User: How does an antibody grip a site where greasy side chains, acids, lysines and exposed loop backbone lie side by side? The target is ribose 5-phosphate isomerase from Clostridium, and the binder is an Fv, numbered sequentially along each chain.

Target: MVKVDGMYKNDYVKVLSIICRYYGTNENQFYELLKNKEKKFLLLLILKNNNILDNYELINMLGIGSFKKMKSNIKTAEEKFLINSYFRKEYVELEENIKKQID

Starting Fv: VH: EVQLVQSGAEVKKPGASVKVSCKASGYSFEEYYIHWVRQAPGQGLEWIGYILPWYGITTYARKFQGRVTMTADTSTSTVYMELSSLRSEDTAVYYCARSDYFRAYALDYWGQGTLVTVSS VL: DVQVTQSPSSLSASVGDRVTITCRSSQSLLSFLGINLLSWYLHKPGKAPQLLIYEASKRASGVPDRFSGSGSGTDFTLTISSLQPEDFATYYCQQSYDKPYTFGQGTKVEIK

The two are predicted to dock like this:
């Protein structure tokens, strides 16, 4: 369980806070968000394209416990980006927010 | 059998660069981190950084940021660590070591070490 | 940076002795997944380090059961229940909670 006041001291804290702010969630509500399969794939694609797939703890939080499953889920997320216009629109909006706040 | 075999000893002058190789065998190269750890004479172990060959993702200790570059060649299952602007305090044995993605960065197999000597 | 400090810095012991080494962290190493991100290594001069214990208490493959790790949060212990001739070495703890993944200063175990 992730506490609201207990921010992680790793490379992903800034990106995670931007995502939470985008969805208007605290960290506890973020766990509920991850029950939605589309949000899990969206987040996974964000991590991949921002070069932060090296955080094993975030990957485990997505329910991914093997390298094989991680590769498969990334492939699925990339396919959704190409095929599903609603998924693509949400991804682009979130990625633009990340770029604005990191730069 | 998992093996990490490193390139041989190097002698360098201050200001030069060194590139140490670490050839991996016996496992799925892309799926494991390769870390670099050094030990200066009379000192303990010091973590430098890692590379995850899958997508070439790197992370370096802040102390080395700007002087170290790690690369991976999947066709030869080899990781390289290049350290630039060498100083005498960079004299050390440099080790590569791997970790399983899902085992919290525990360094389960190590290379034999590469002595890098920096002297004027 | 997270600091880990070992105690003692060195010790003298005889074959068959029970040896304990402590590692204290400047902050808790307990991850949000409930895993203590601390490892123990054995290092002999001229040889590569060898993983003994990971996740504070799990023995690495091929490591004899005389080696055990314990502790949680900030305080950790490596125990060698009956010291063997091959166990005279320097021992290091390492935290992998936050970058850089720092090592303790080492504990040299010498023959008495």
């Amino acid at each position: 369980m992730v506490k609201v006041d207990g921010m992680y001291k790793n490379d992903y804290v800034k990106v995670l806070s931007i995502i939470c702010r985008y969805y208007g969630t605290n960290e506890n509500q973020f766990y509920e968000l991850l029950k939605n399969k589309e949000k899990k794939f969206l987040l996974l694609l964000i991590l991949k394209n921002n070069n932060i797939l090296d955080n094993y703890e975030l990957i485990n939080m997505l329910g991914i416990g093997s390298f094989k499953k991680m590769k498969s889920n990334i492939k699925t997320a990339e396919e959704k980006f190409l095929i599903n216009s609603y998924f693509r629109k949400e991804y682009v909006e979130l990625e633009e927010n990340i770029k604005k706040q990191i730069d | 059998e998992v093996q990490l075999v490193q390139s041989g000893a190097e002698v360098k002058k201050p200001g030069a660069s060194v590139k140490v190789s670490c050839k991996a065998s016996g496992y799925s190269f892309e799926e494991y981190y390769i870390h670099w750890v050094r030990q200066a004479p009379g000192q303990g172990l010091e973590w430098i950084g890692y590379i995850l060959p899958w997508y070439g993702i790197t992370t370096y200790a802040r102390k080395f940021q700007g002087r170290v570059t790690m690369t991976a060649d999947t066709s030869t299952s080899t990781v390289y660590m290049e350290l630039s602007s060498l100083r005498s305090e960079d004299t050390a044995v440099y080790y590569c070591a791997r970790s399983d993605y899902f085992r919290a960065y525990a360094l389960d197999y190590w290379g034999q070490g590469t002595l890098v000597t920096v002297s004027s | 940076d997270v600091q880990v400090t070992q105690s003692p810095s060195s010790l003298s012991a005889s074959v068959g002795d029970r040896v304990t080494i402590t590692c204290r962290s400047s902050q808790s190493l307990l991850s949000f997944l409930g895993i203590n991100l601390l490892s123990w290594y054995l290092h002999k001069p001229g040889k590569a380090p060898q993983l003994l214990i990971y996740e504070a208490s799990k023995r690495a493959s091929g490591v004899p059961d005389r080696f055990s790790g314990s502790g949680s949060g900030t305080d950790f212990t490596l125990t060698i229940s009956s010291l063997q001739p091959e166990d005279f070495a320097t021992y290091y703890c390492q935290q992998s909670y936050d970058k850089p993944y720092t090592f303790g200063q080492g504990t040299k175990v010498e023959i008495k």

Model: It has to cover the nonpolar surface of the helices and loops while finding partners for the polar groups it takes away from water. Every structure and outcome here comes from computation, not from an assay.

User: Is binding better with arginine in place of VH Thr59, or not?

Model: Better, the prediction says. Threonine at this CDR-H2 position hydrogen-bonds to target Asp54. Arginine makes a salt bridge with that acid and also reaches the backbone of target Asn51. Its length and charge probably outweigh the loss of the bridge from VL Lys99 to the same aspartate. This mutant becomes the current lead.

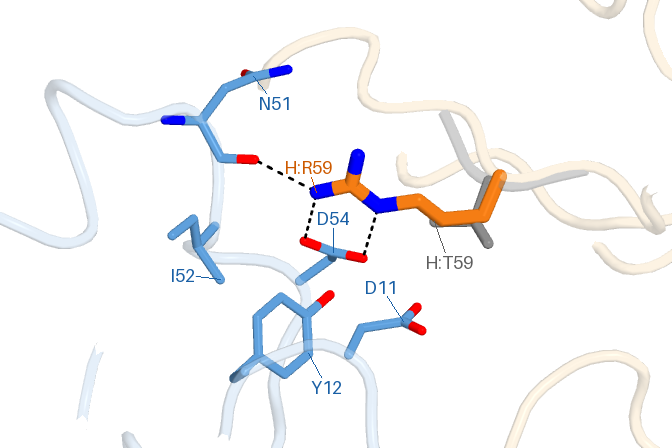
Arginine (orange) in place of VH Thr59 (gray), with target residues including Asn51 and Asp54 in blue. Each close-up shows one of several predicted models, with close polar atoms joined by dashes; the text follows the consensus of the predictions, so the two can differ.

User: How would you categorise aspartate in place of VH Glu31: affinity-enhancing, reducing or neutral?

Model: Affinity-reducing, as modelled. Both acids touch target Phe67 from CDR-H1, but only glutamate forms a salt bridge with target Lys71. Aspartate is one methylene shorter and presumably falls short of the lysine. Glutamate stays.

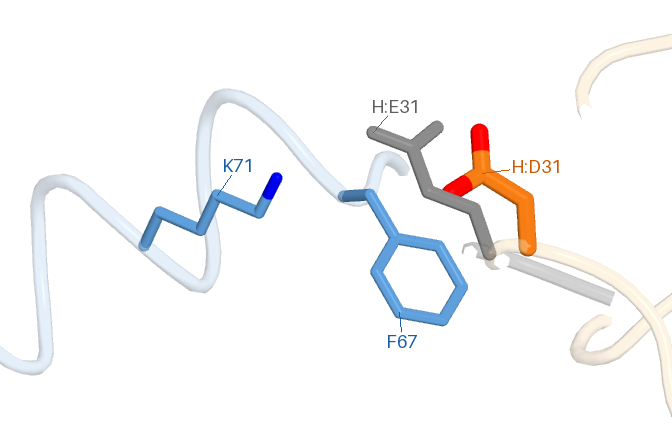
Aspartate in place of VH Glu31, with target Phe67 and Lys71.

User: Weaker or stronger: methionine in place of VH Ile34, together with isoleucine in place of VL Leu33?

Model: Stronger, by prediction. VH residue 34, in CDR-H1, has no steady contact with the target either way. In CDR-L1, leucine lies against target Glu57, Asn60 and Met61, and isoleucine trades Met61 for Tyr56, while VL Phe32 picks up Glu57. The gain could come from that shift or from packing inside VH, so neither mutation gets sole credit. Both enter the current lead.

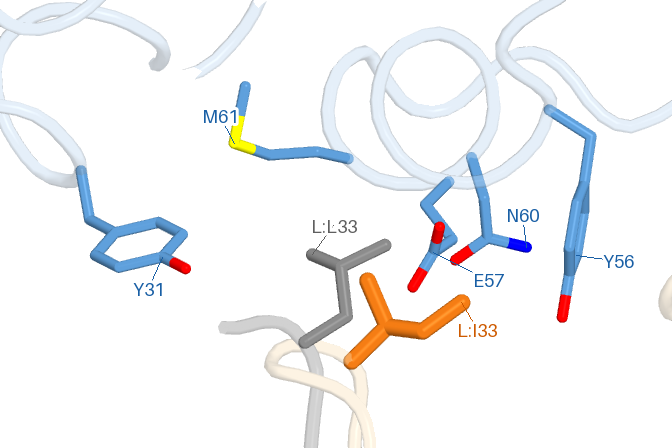
Isoleucine in place of VL Leu33, with target Tyr56, Glu57, Asn60 and Met61.

User: With threonine back in place of VH Arg59, is this a worse binder than the current lead?

Model: Yes, it is predicted to bind far worse. The salt bridge to target Asp54 and the hydrogen bond to the Asn51 backbone disappear, and threonine only grazes target Gly6, Met7 and Asp54. VL Lys99 regains its bridge to Asp54, apparently a poor substitute. Arginine is kept.

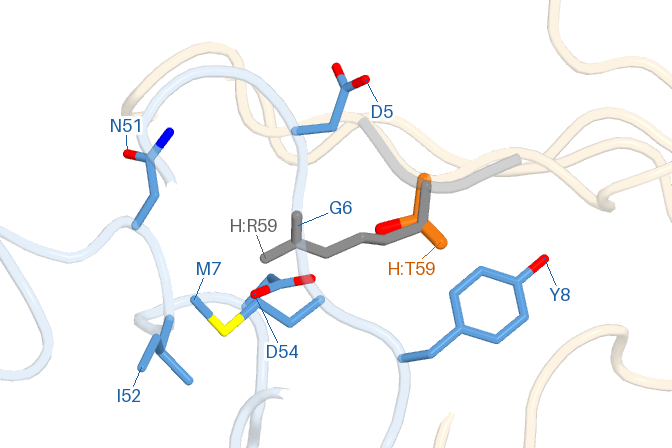
Threonine in place of VH Arg59, with target Gly6, Met7, Asn51 and Asp54.

User: Which tag fits methionine in place of VH Tyr101: better, worse or tie?

Model: Worse, by a large computed margin. This CDR-H3 tyrosine hydrogen-bonds to the backbone of target Leu53 and nestles among Leu53, Asp54, Tyr56, Ile59, Phe67 and Met70. Methionine keeps only Phe67 and Met70, and the bridge from VH Glu31 to target Lys71 also goes. A flexible, greasy chain seems unable to replace a broad ring with a polar tip.

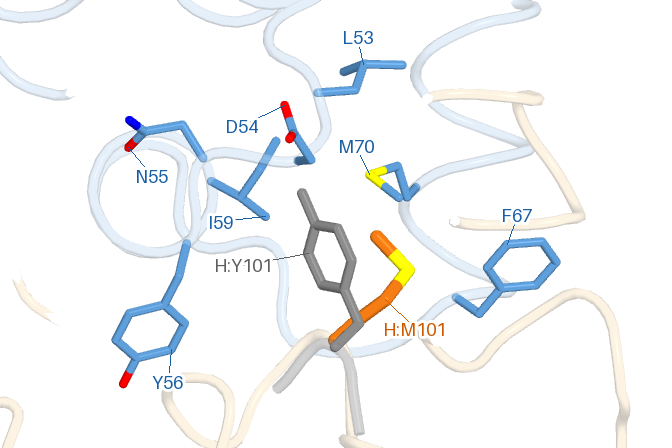
Methionine in place of VH Tyr101, with target Leu53, Ile59, Phe67 and Met70.

User: Does binding improve with glycine in place of VH Phe102?

Model: No, it is expected to be far worse. The phenylalanine, also in CDR-H3, rests on target Gly65, Ser66 and Phe67, whereas glycine merely brushes Tyr56. Neighbouring VH Tyr101 loses its packing against target Leu53 and Asp54 too. Removing the ring probably both empties a space and loosens the loop.

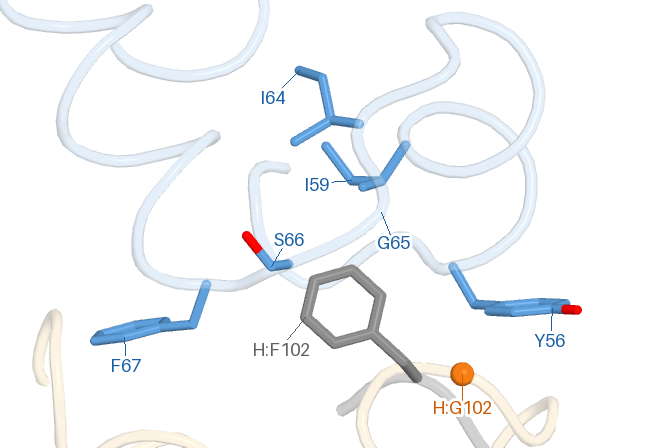
Glycine in place of VH Phe102, with target Tyr56, Gly65, Ser66 and Phe67.

User: Does lysine in place of VH Arg59 enhance affinity, reduce it or leave it alone?

Model: It reduces predicted affinity. Lysine preserves the salt bridge with target Asp54 but gives up the hydrogen bond to the Asn51 backbone. Charge therefore looks like only part of the job: arginine's branched guanidinium group can donate hydrogen bonds in several directions at once. The current lead stands.

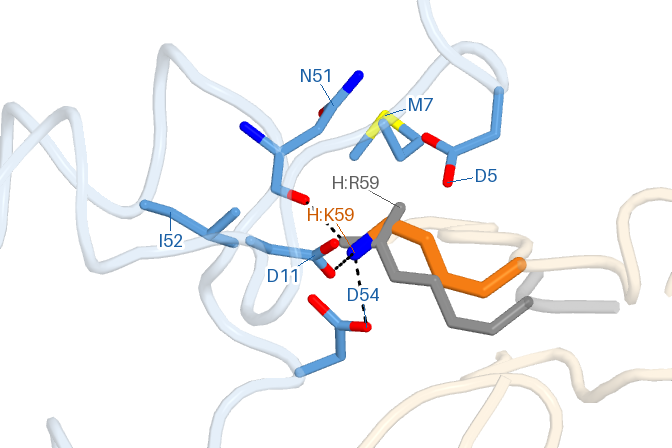
Lysine in place of VH Arg59, with target Asn51 and Asp54.

User: Is the mutant with leucine in place of VH Tyr101 weaker or stronger?

Model: Much weaker, as modelled. Leucine makes only glancing contact with target Tyr56 and Met70, and its side chain cannot hydrogen-bond to the Leu53 backbone. New contacts elsewhere, such as VH Phe102 with target Ile64, do not compensate. Hydrophobicity alone again appears insufficient.

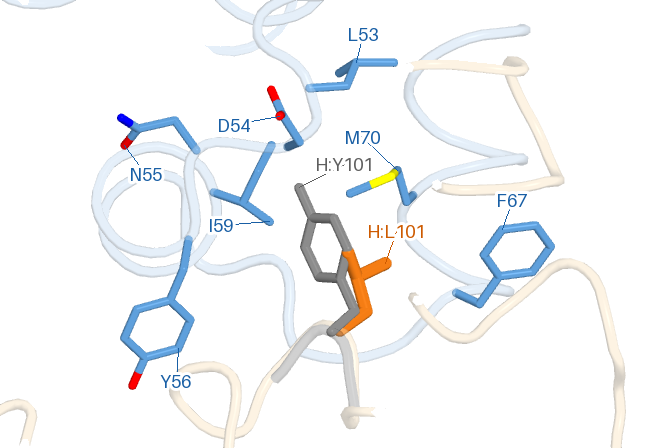
Leucine in place of VH Tyr101, with target Leu53, Tyr56 and Met70.

User: Does glycine in place of VL Ser96 make a worse binder than the current lead?

Model: No, it is predicted to bind better. Neither residue at this CDR-L3 position holds a contact with the target, so there is no direct explanation. Elsewhere, VH Phe102 gains contact with target Ile59 and a backbone hydrogen bond to Asn60, and VH Glu30 takes over from Glu31 in bridging to target Lys71. VH Tyr33 loses its hydrogen bond to the backbone of target Asp54. Glycine may let the loops settle differently. The mutation joins the current lead.

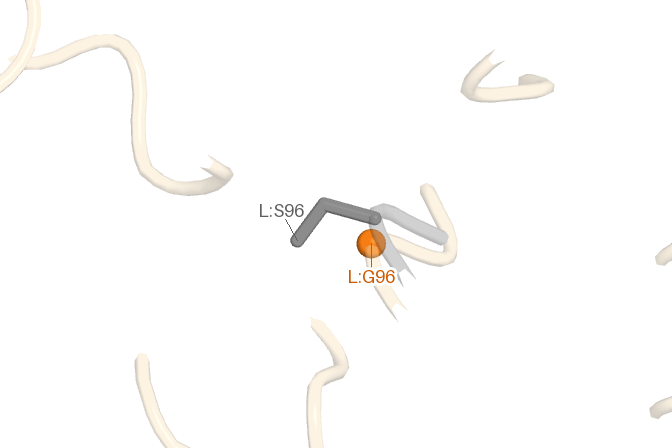
Glycine in place of VL Ser96, with no target residue near enough to be drawn.

User: Better, worse or tie for valine in place of VL Leu37?

Model: A computed tie. Both side chains touch target Tyr56 from CDR-L1, and the mutant adds nearby contacts, including VL Ser31 with that tyrosine, to no evident benefit. A smaller aliphatic residue seems adequate here, but the current lead keeps leucine.

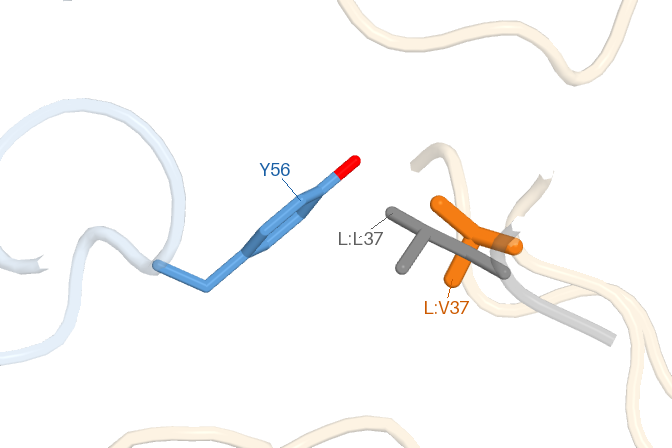
Valine in place of VL Leu37, with target Tyr56.

User: Is binding better with leucine in place of VL Ile33 plus valine in place of VL Leu37?

Model: Not better; the prediction is essentially unchanged. Leucine keeps isoleucine's contacts with target Tyr56 and Asn60 and adds Glu57, while valine still meets Tyr56. This part of the interface appears tolerant of similar aliphatic shapes, which also cautions against crediting VL Ile33 for the earlier paired gain. Neither mutation is carried forward.

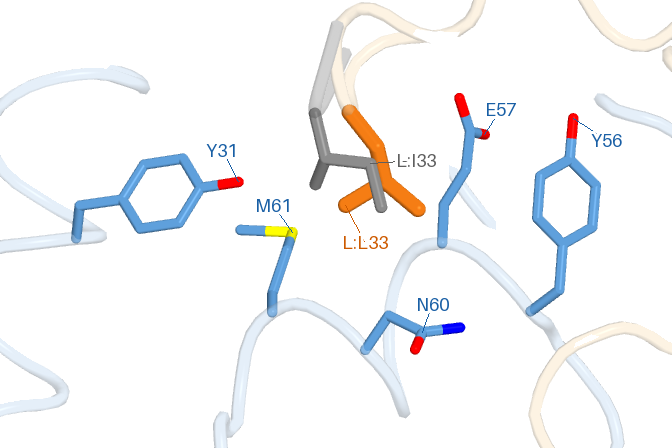
Leucine in place of VL Ile33, with target Tyr56, Glu57 and Asn60.

User: Categorise asparagine in place of VH Tyr101: affinity-enhancing, reducing or neutral.

Model: Strongly affinity-reducing, by prediction. In the current lead, tyrosine bonds to the backbone of target Leu53 and fits against Leu53, Ile59, Phe67 and Met70. The mutant cannot be placed reliably on the target, so its contacts are unknown. Asparagine can form hydrogen bonds but is plausibly too short and polar for this pocket.

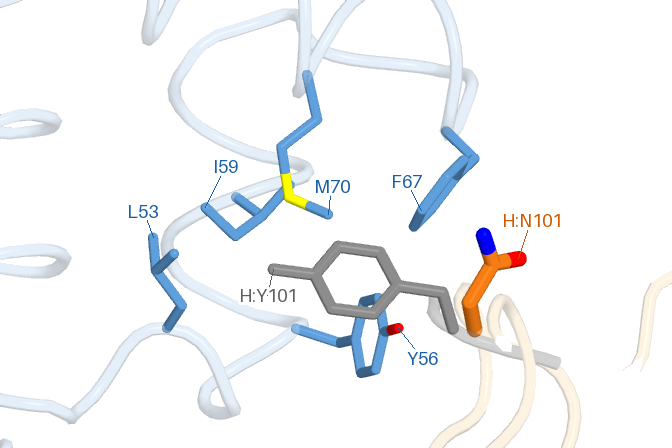
Asparagine in place of VH Tyr101, with target Leu53, Ile59, Phe67 and Met70.

User: Weaker or stronger with arginine in place of VH Glu31?

Model: Neither, as computed. Both residues lean on target Phe67. Reversing the charge probably costs little because VH Glu30 now holds target Lys71, whereas the aspartate mutant comes from a design in which position 31 supplies that bridge. Glutamate remains.

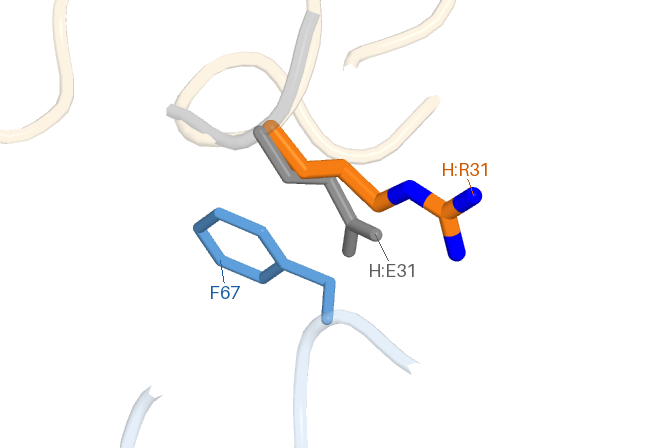
Arginine in place of VH Glu31, with target Phe67.

User: Is the binder worse than the current lead with isoleucine in place of VH Tyr101?

Model: Yes, its modelled binding is far worse. Isoleucine still reaches target Phe67 and Met70, but loses Ile59 and Leu53, including the backbone hydrogen bond. Like methionine, it seems to fill only part of the pocket.

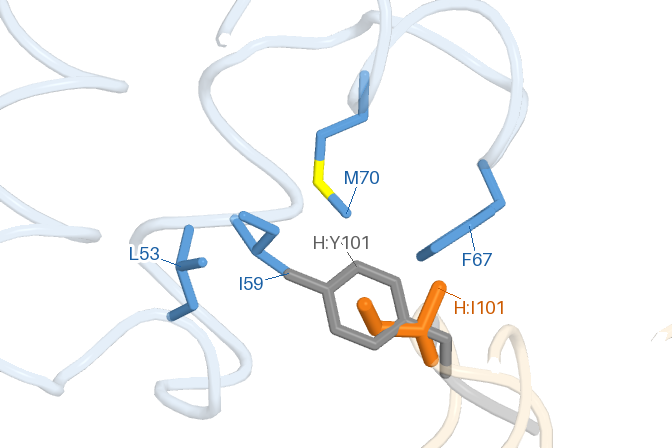
Isoleucine in place of VH Tyr101, with target Leu53, Ile59, Phe67 and Met70.

User: Tag threonine in place of VH Tyr101 as better, worse or a tie.

Model: Worse, and the predicted drop is large. No trustworthy binding arrangement emerges to show new contacts. Threonine has a hydroxyl, but so close to its own backbone that it is unlikely to reach target Leu53, and it has little bulk to offer Ile59, Phe67 and Met70.

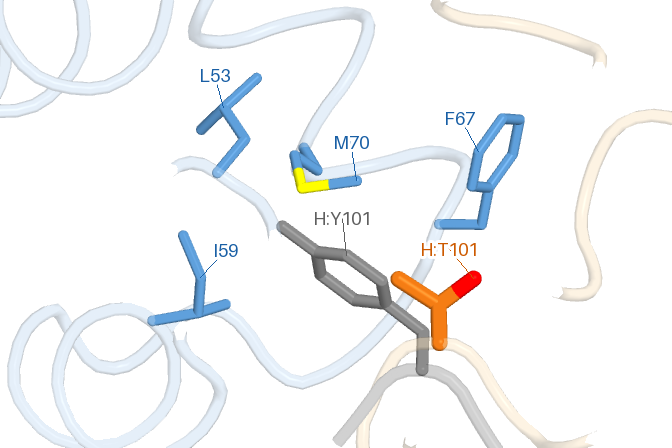
Threonine in place of VH Tyr101, with target Leu53, Ile59, Phe67 and Met70.

User: With leucine in place of VH Trp54 and isoleucine in place of VH Tyr101, is binding better or not?

Model: It is predicted to be far worse. The CDR-H2 tryptophan normally spans target Leu53, Phe67, Lys71 and Ile74, adjoining the tyrosine's pocket. With both rings gone, the complex is too uncertain to describe. Isoleucine at 101 is very damaging by itself, so the cost of losing tryptophan cannot be separated out.

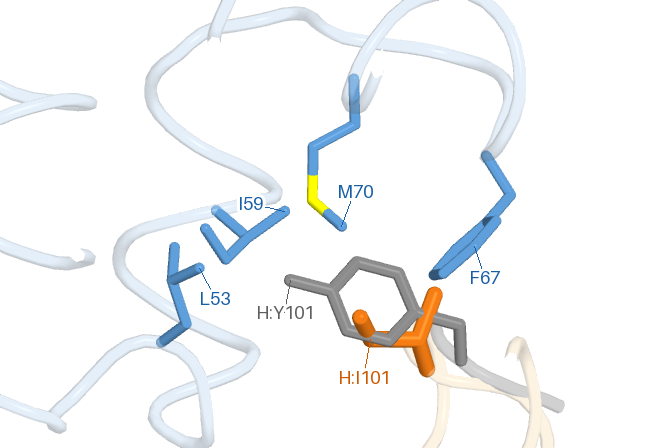
Isoleucine in place of VH Tyr101, with target Leu53, Ile59, Phe67 and Met70.

User: Which design ranks highest overall?

Model: The one carrying VH Met34 and Arg59 with VL Ile33 and Gly96. Its predicted binding is far better than the starting design's, and its interface is modelled with confidence.

Its sequence: VH: EVQLVQSGAEVKKPGASVKVSCKASGYSFEEYYMHWVRQAPGQGLEWIGYILPWYGITRYARKFQGRVTMTADTSTSTVYMELSSLRSEDTAVYYCARSDYFRAYALDYWGQGTLVTVSS VL: DVQVTQSPSSLSASVGDRVTITCRSSQSLLSFIGINLLSWYLHKPGKAPQLLIYEASKRASGVPDRFSGSGSGTDFTLTISSLQPEDFATYYCQQGYDKPYTFGQGTKVEIK

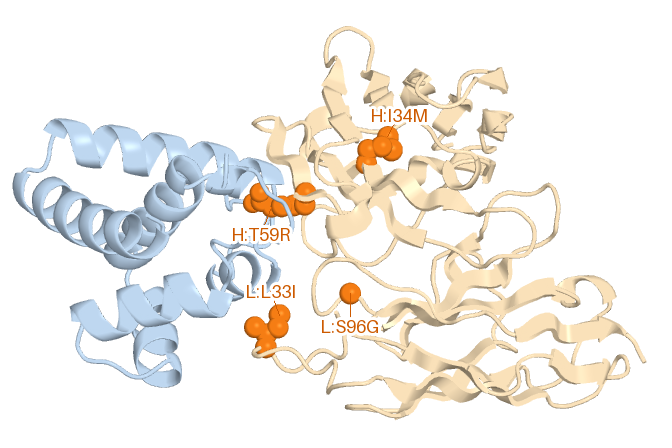
The whole final complex, with the target pale blue, the binder pale orange and side chains that differ from the start as orange spheres.

User: What does this target want from a binder?

Model: The predictions favor aromatic rings over the target's Leu53, Ile59, Phe67 and Met70. That means tyrosine at VH 101, combining bulk with a hydrogen bond to the Leu53 backbone, and phenylalanine at VH 102. VH Trp54 covers the adjoining surface, though its own contribution is untested.

Around that patch, they favor arginine at VH 59, engaging both target Asp54 and the Asn51 backbone, and a CDR-H1 glutamate within reach of target Lys71. Glycine is preferred at VL 96, probably for indirect reasons, while VL 33 and 37 accept similar aliphatic residues beside target Tyr56.

They argue against aliphatic or small polar residues at VH 101, glycine at VH 102, threonine or lysine at VH 59, and shortening the acid that holds target Lys71.